User: A tyrosine flanked in sequence by two loop phenylalanines marks this site on a DUF306 domain-containing protein from Hymenobacter.

Target: MALLGSCKKEESSSSIQRTRWMLVQVEDFPVTLSSYSPTFSSYIQFNTDSKTEGLAPCNSFGGTYVLGTGTQLRITQQASTRTTCAAQNIEDRYLNALPRTTRYEISGRELRLFDAATPTPILVFSAAD

Starting minibinder: QLSKWKREVARLMDEYYETGDEKLLKKIRKIARKHGDEETQELFFEQLEELRKAYKEKLASEYFNKNNQ

Backbone model:
Amino acid sequence: MALLGSCKKEESSSSIQRTRWMLVQVEDFPVTLSSYSPTFSSYIQFNTDSKTEGLAPCNSFGGTYVLGTGTQLRITQQASTRTTCAAQNIEDRYLNALPRTTRYEISGRELRLFDAATPTPILVFSAAD
Amino acid sequence: QLSKWKREVARLMDEYYETGDEKLLKKIRKIARKHGDEETQELFFEQLEELRKAYKEKLASEYFNKNNQ
Repeated sequence: MALLGSCKKEESSSSIQRTRWMLVQVEDFPVTLSSYSPTFSSYIQFNTDSKTEGLAPCNSFGGTYVLGTGTQLRITQQASTRTTCAAQNIEDRYLNALPRTTRYEISGRELRLFDAATPTPILVFSAAD
Repeated sequence: QLSKWKREVARLMDEYYETGDEKLLKKIRKIARKHGDEETQELFFEQLEELRKAYKEKLASEYFNKNNQ
């Protein structure tokens, strides 16, 4: 029973929690500018108090999340500020994808989020240093 | 999975941010028009608009720091 808590290895995968996950892809569209300025530094972080915090191209946002069995993930009750900017369509796709998420995969420094419908990730992030 | 042409556009955007070379913006638009549907083109063009703003902010910051001695 308790052995599941010690699973494979703490080294085999990064924890989804406490890491700042920098947005690098929305569906099949790259978001390559996120590393150059606060305006392009979109991210999400899954805090240990079951809260999310993040930055999208135009707005900040936050809410809650629930980890289920294995890699199951629900991202819920996200609220954002209401500023518009040129990247509104990218932001809308990003923020709308969050509540569609049902599971995640971590491989190295990459986090991939998936919905129930497709085998390809709907969001891809890279761990910040 | 990102297509090859989208990865090339992303690489050119990174190069623009480092160099400010306006010829790269023309190249990016040409590639996006050739390969992307209308929606995909719009997404790249709005990202280009934000990229130009970020570059202008970078230049302004560098000017301010240089003249604040």

How do they meet?

Model: Binder helix 1 reaches that tyrosine, target Y36, while helix 3 lies across the phenylalanines, F29 and F40, and target A86 to R93. All structures and outcomes here come from computation, not experiment. Each mutant is built on and compared with the template, the best design so far.

User: What about L2→V + K6→E + E46→D? Loop residue L2 touches target Q25 and D28 to P30, K6 in helix 1 salt-bridges target D28, and E46 in helix 3 hydrogen-bonds to target N89 and I90.

Model: It comes out behind in the prediction, with no reliable placement. Glutamate may repel target D28, though no substitution is isolated.

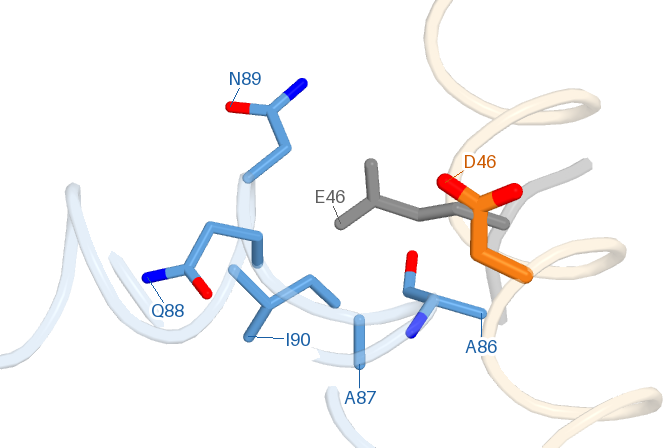
E46→D near target A86 and N89, with the old side chain gray, the new orange and the target blue. Dashes in these pictures mark polar contacts in a single prediction; only those that persist from model to model count as bonds in the text.

User: And M13→E + E50→M + L51→A? M13 in helix 1 grazes target T32; in helix 3, E50 meets target F40, A86 and A87, and L51 target L33.

Model: This comes out far ahead and becomes the template. E13 hydrogen-bonds to target T32, M50 adds target L33, and A51 meets target Y36. Methionine plausibly suits that nonpolar patch better than a carboxylate, but the three share the credit.

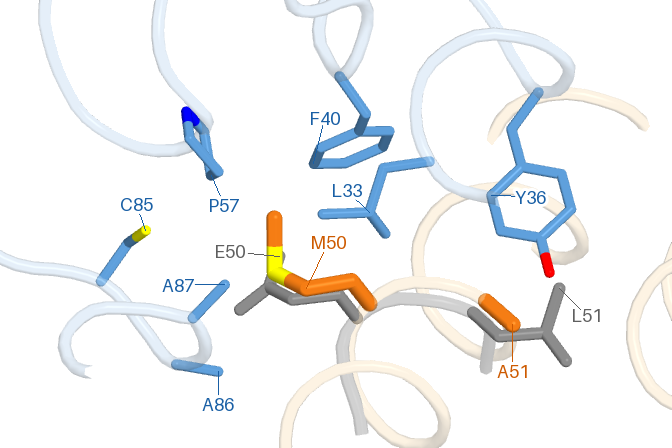
E50→M + L51→A among target L33, Y36 and F40.

User: K6→F + A51→V + K53→V? These positions contact target D28, Y36 and F40, respectively.

Model: The mutant falls behind. Both valines keep their partners, but F6 only rests on target P30. Losing the salt bridge and hydrogen bond to D28 is the likely cost.

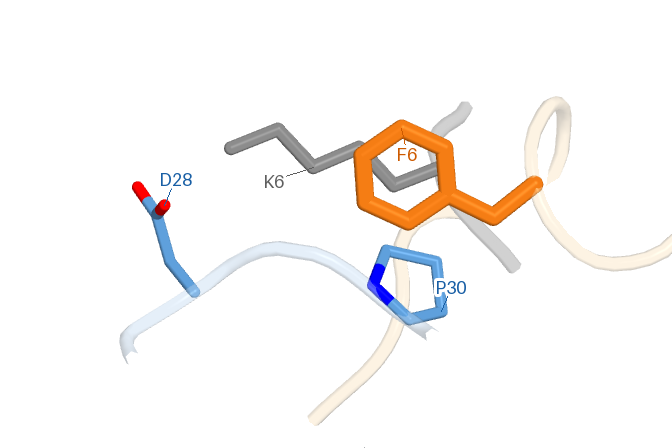
K6→F beside target D28 and P30.

User: How about Y17→F + F44→W + A54→L? Y17 in helix 1 hydrogen-bonds to target Y36's backbone; in helix 3, F44 covers target F29 and P30, and A54 touches target Y36 and F40.

Model: The prediction puts it far behind. F17 lacks the hydrogen bond, L54 leaves Y36, binder M50 leaves F40, and K6 loses its salt bridge. Extra bulk may push neighbours out of place.

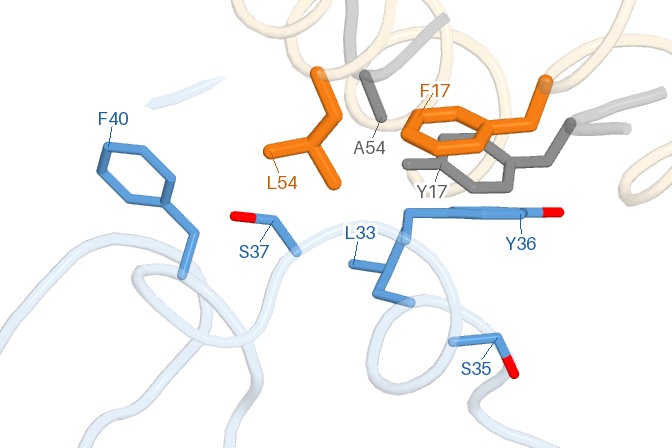
A54→L + Y17→F around target Y36 and F40.

User: L43→E + F44→H + A54→K? L43 lies against target F29, N89, I90 and R93, F44 against F29 and P30, and A54 against Y36 and F40.

Model: It lands far behind and cannot be placed confidently. Polar replacements probably suit this largely hydrophobic surface poorly.

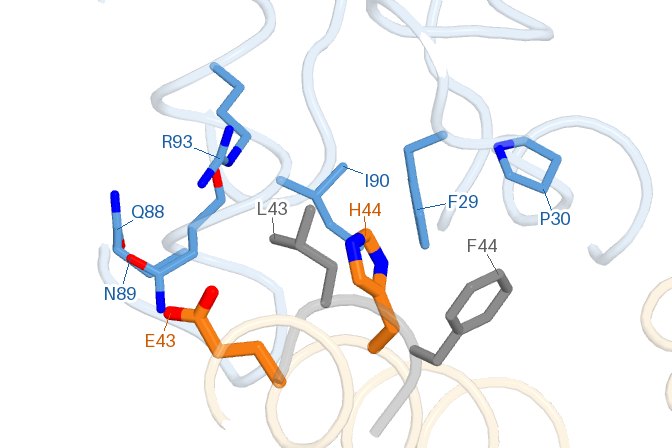
F44→H + L43→E laid onto the template's pose, near target F29 and I90.

User: What of A10→V + E46→D + Y63→R? A10 in helix 1 touches target P30, E46 bonds to target N89 and I90, and Y63, late in helix 3, has no steady partner.

Model: It comes out ahead and is the new template. V10 reaches target T32 as well as P30, D46 keeps only target A86, and R63 stays free. Binder E57 gains a hydrogen bond to target T39. Valine's fuller packing may help, and E46's bonds appear dispensable here.

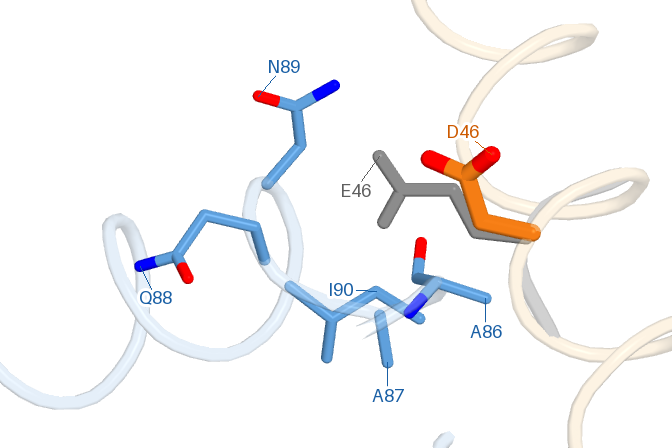
E46→D beside target A86 to I90.

User: V10→L + D46→V + E57→R? V10 sits on target P30 and T32, D46 on target A86, and E57 on target T39 and F40.

Model: This one falls far behind. The binder shifts, L10 and V46 only brush the target, and R57 finds no lasting partner. Leucine may be too large, and losing the T39 bond may contribute.

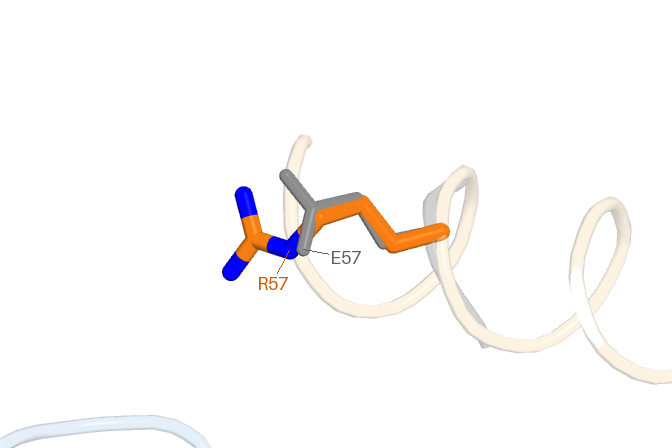
E57→R, with the old binder laid onto the new pose.

User: And D14→V + Q47→W + K53→Y? D14 in helix 1 makes a backbone hydrogen bond with target Y36, Q47 in helix 3 bonds to target P30 and T32, and K53 touches target F40.

Model: It comes out far behind. V14 and Y53 retain their partners, and W47 spreads across target V31, P57 and I90, but glutamine's hydrogen bonds vanish, as do those of binder E13 and Y17. Broader packing apparently cannot replace them.

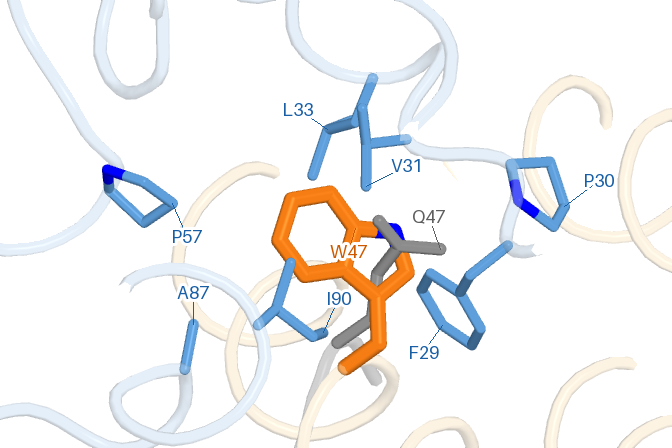
Q47→W among target F29, V31, P57 and I90.

User: E49→A + S61→R + F64→Y? Of these helix 3 residues, only E49 has a steady partner, target A86.

Model: The prediction is about level, so the template stays. A49 just grazes A86 and the others remain free, suggesting these positions contribute little.

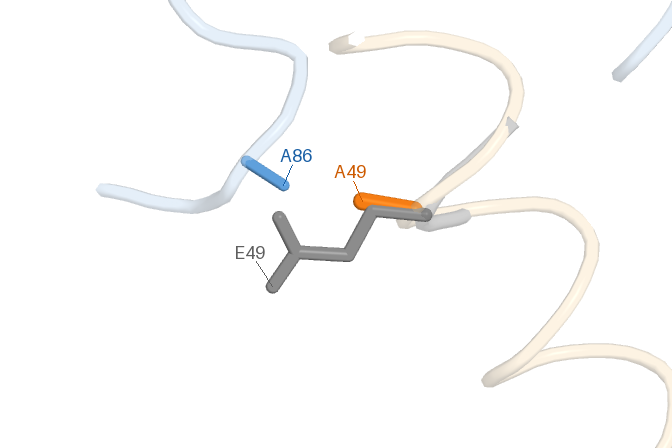
E49→A beside target A86.

User: What about Y17→I + A51→I + A54→V? Y17 bonds to target Y36, A51 skims target L33, and A54 touches target F40.

Model: It roughly ties and is not kept. All three new side chains lie against Y36, and V54 adds target S37, perhaps offsetting the lost hydrogen bond.

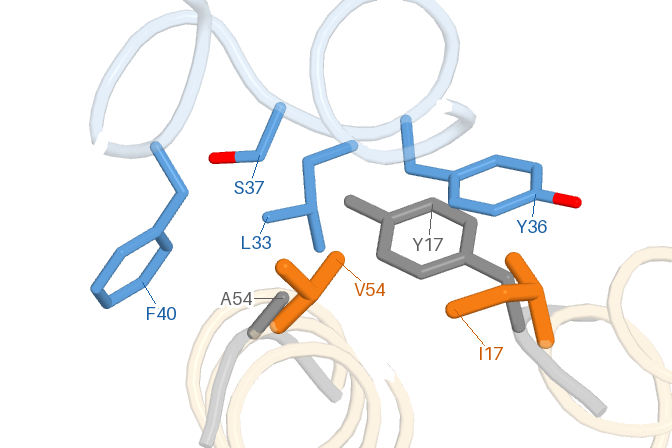
A54→V + Y17→I around target Y36, S37 and F40.

User: F44→R + D46→N + K53→R? F44 covers target F29 and P30; the others touch target A86 and F40.

Model: The mutant trails far behind, without a dependable pose. Putting a charge against F29 and P30 is the likeliest cause.

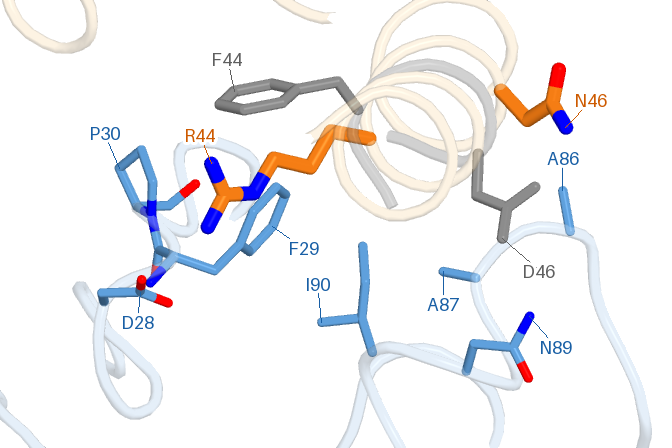
F44→R + D46→N laid onto the template's pose, near target F29, P30 and A86.

User: And E39→D + F44→Y + M50→I? Binder E39 in helix 3 salt-bridges target R93, F44 meets target F29 and P30, and M50 nestles among target L33, F40 and C85 to A87.

Model: Conservative as they look, these come out far behind, leaving the placement uncertain. A shorter acid, an added hydroxyl or a branched side chain could each spoil a close fit.

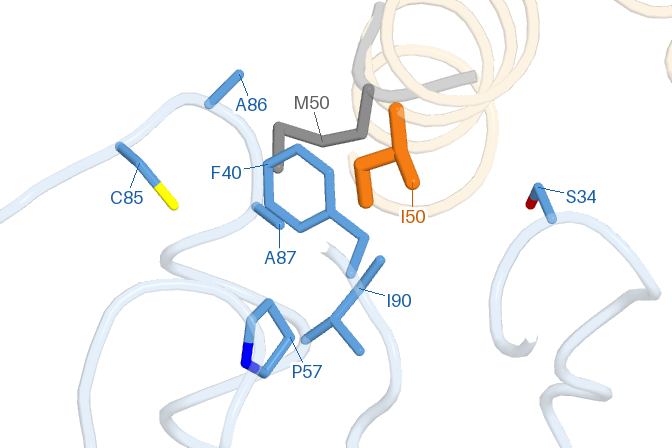
M50→I near target F40, C85 and A86.

User: L43→E + F44→V + E57→D? L43 and F44 share target F29, while E57 bonds to target T39.

Model: The prediction leaves it far behind, with no trustworthy arrangement. Both mutants carrying L43→E also change F44, so lost hydrophobic cover is plausible but cannot be pinned on either position.

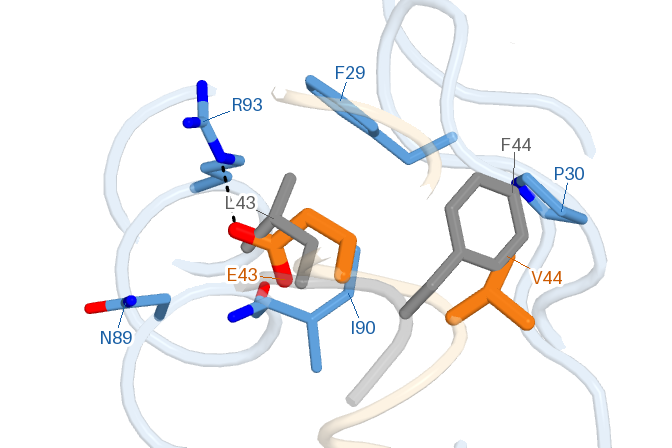
L43→E + F44→V against target F29, P30 and I90.

User: How about D46→Q + Q47→M + M50→E? D46 touches target A86, Q47 bonds to target P30 and T32, and M50 contacts target L33 and F40.

Model: It finishes far behind, and no clear pose emerges. Methionine cannot reproduce glutamine's hydrogen bonds, and E50 probably returns charge to a nonpolar patch.

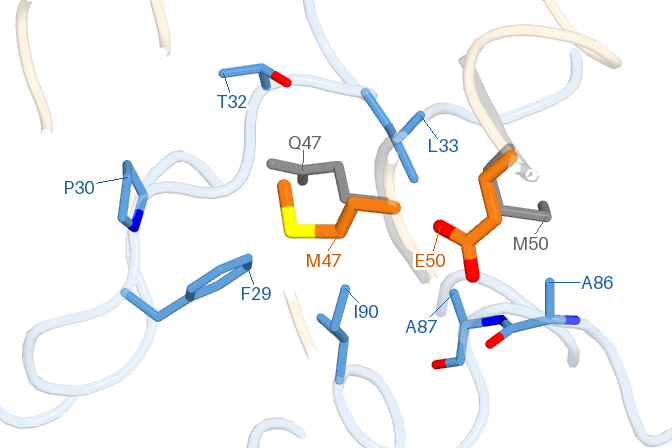
Q47→M + M50→E laid onto the template's pose, near target T32, L33 and A86.

User: V10→L + E13→M + M50→L? V10 touches target P30 and T32, E13 bonds to T32, and M50 lies between target F40 and A86.

Model: This comes out far behind, its pose unresolved. Hydrophobicity alone seems insufficient: side-chain shape or the T32 bond may matter.

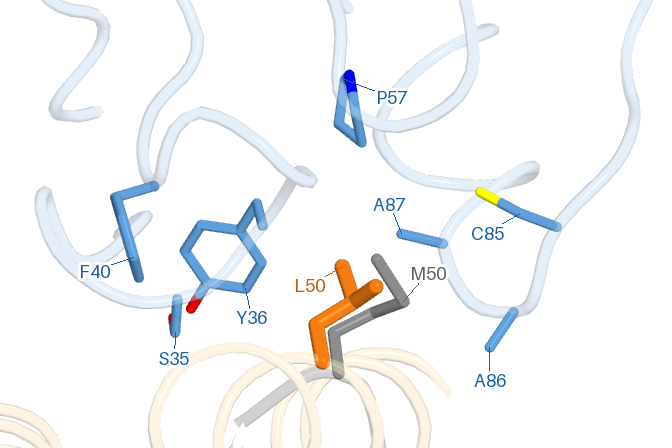
M50→L near target F40, P57 and C85.

User: What of E13→A + Y17→D + E49→Y? The first two hydrogen-bond to target T32 and Y36, and E49 touches target A86.

Model: It drops far behind. The binder moves, with A13 on target L33, D17 bonding to target S34 and S35, and Y49 unengaged. Binder Q47 loses its T32 bonds and M50 loses L33, which probably outweighs the gains.

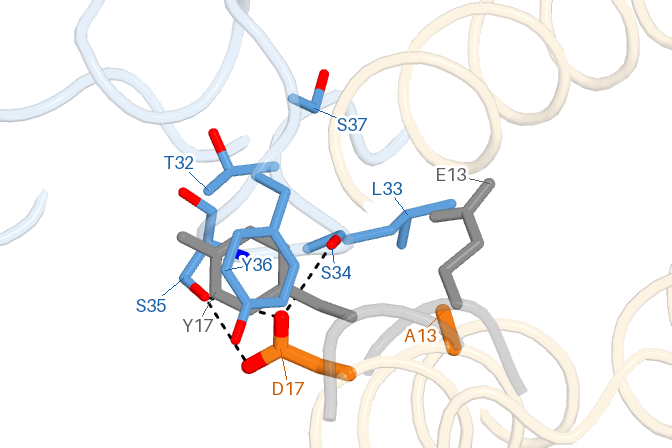
Y17→D + E13→A along target T32 to S37.

User: E13→R + Y17→K + M50→A? Their partners include target T32, Y36 and F40, respectively.

Model: The prediction places it far behind, with no convincing complex. Alanine likely leaves methionine's space empty, and the new positive charges may add to the harm.

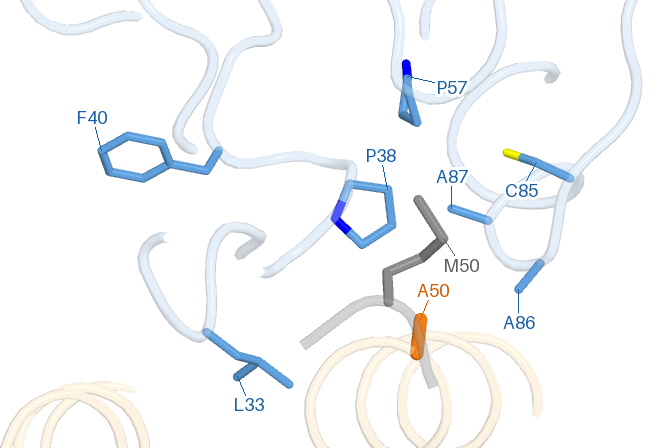
M50→A among target L33, F40 and A86.

User: And D14→E + D46→Y + M50→L? D14 contacts target Y36, D46 target A86, and M50 the patch around target F40.

Model: It comes out far behind, and its contacts are too uncertain to explain why. Every replacement of M50 fares badly, though always alongside other substitutions.

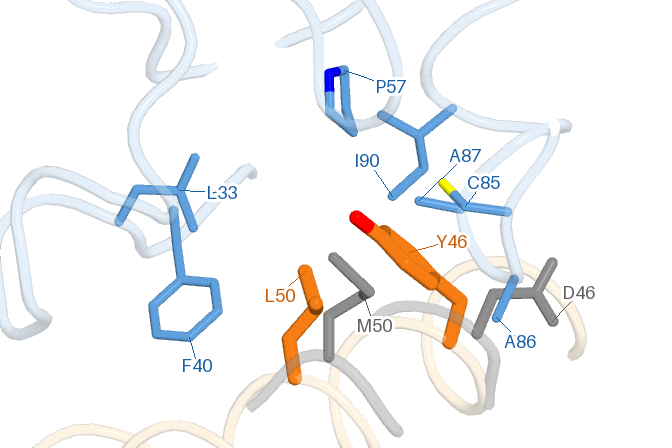
M50→L + D46→Y near target F40, A86 and I90.

User: Which design is best overall?

Model: The one carrying A10→V + M13→E + E46→D + E50→M + L51→A + Y63→R comes out far ahead of the start, with a confidently predicted interface.

Its sequence: QLSKWKREVVRLEDEYYETGDEKLLKKIRKIARKHGDEETQELFFDQLEMARKAYKEKLASERFNKNNQ

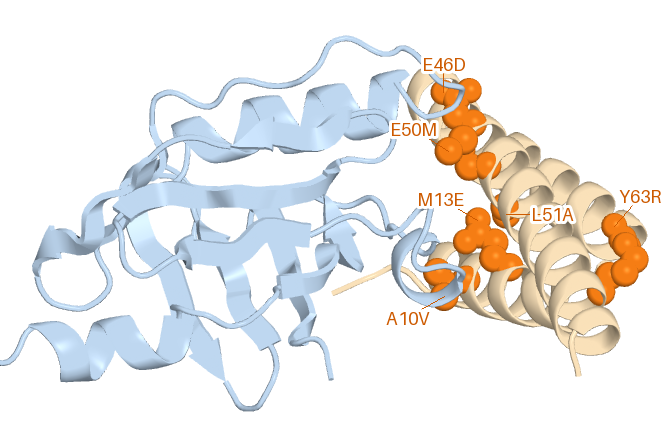
The final complex, with the target pale blue, the binder pale orange and changed side chains as orange spheres.

User: What does this target want from a binder?

Model: The predictions favor a hydrophobic face on helix 3, with L43 and F44 over target F29 and a flexible, unbranched M50 between target L33, F40 and A86. Between them, binder Q47 supplies an amide for the target backbone at P30 and T32. On helix 1, they favor a positive K6 for target D28, a compact V10 on target P30, a hydrogen-bonding E13 for target T32, and an aromatic or aliphatic residue at 17 against target Y36.

Binder positions 49, 61, 63 and 64 look tolerant, and 51 and 54 can accept modest nonpolar side chains. Because substitutions come in groups, each preference is an inference, but the predictions disfavor charge at 43, 44 or 50, reshaping F44 or M50, and trading the hydrogen bonds of K6 or Q47 for hydrophobic bulk.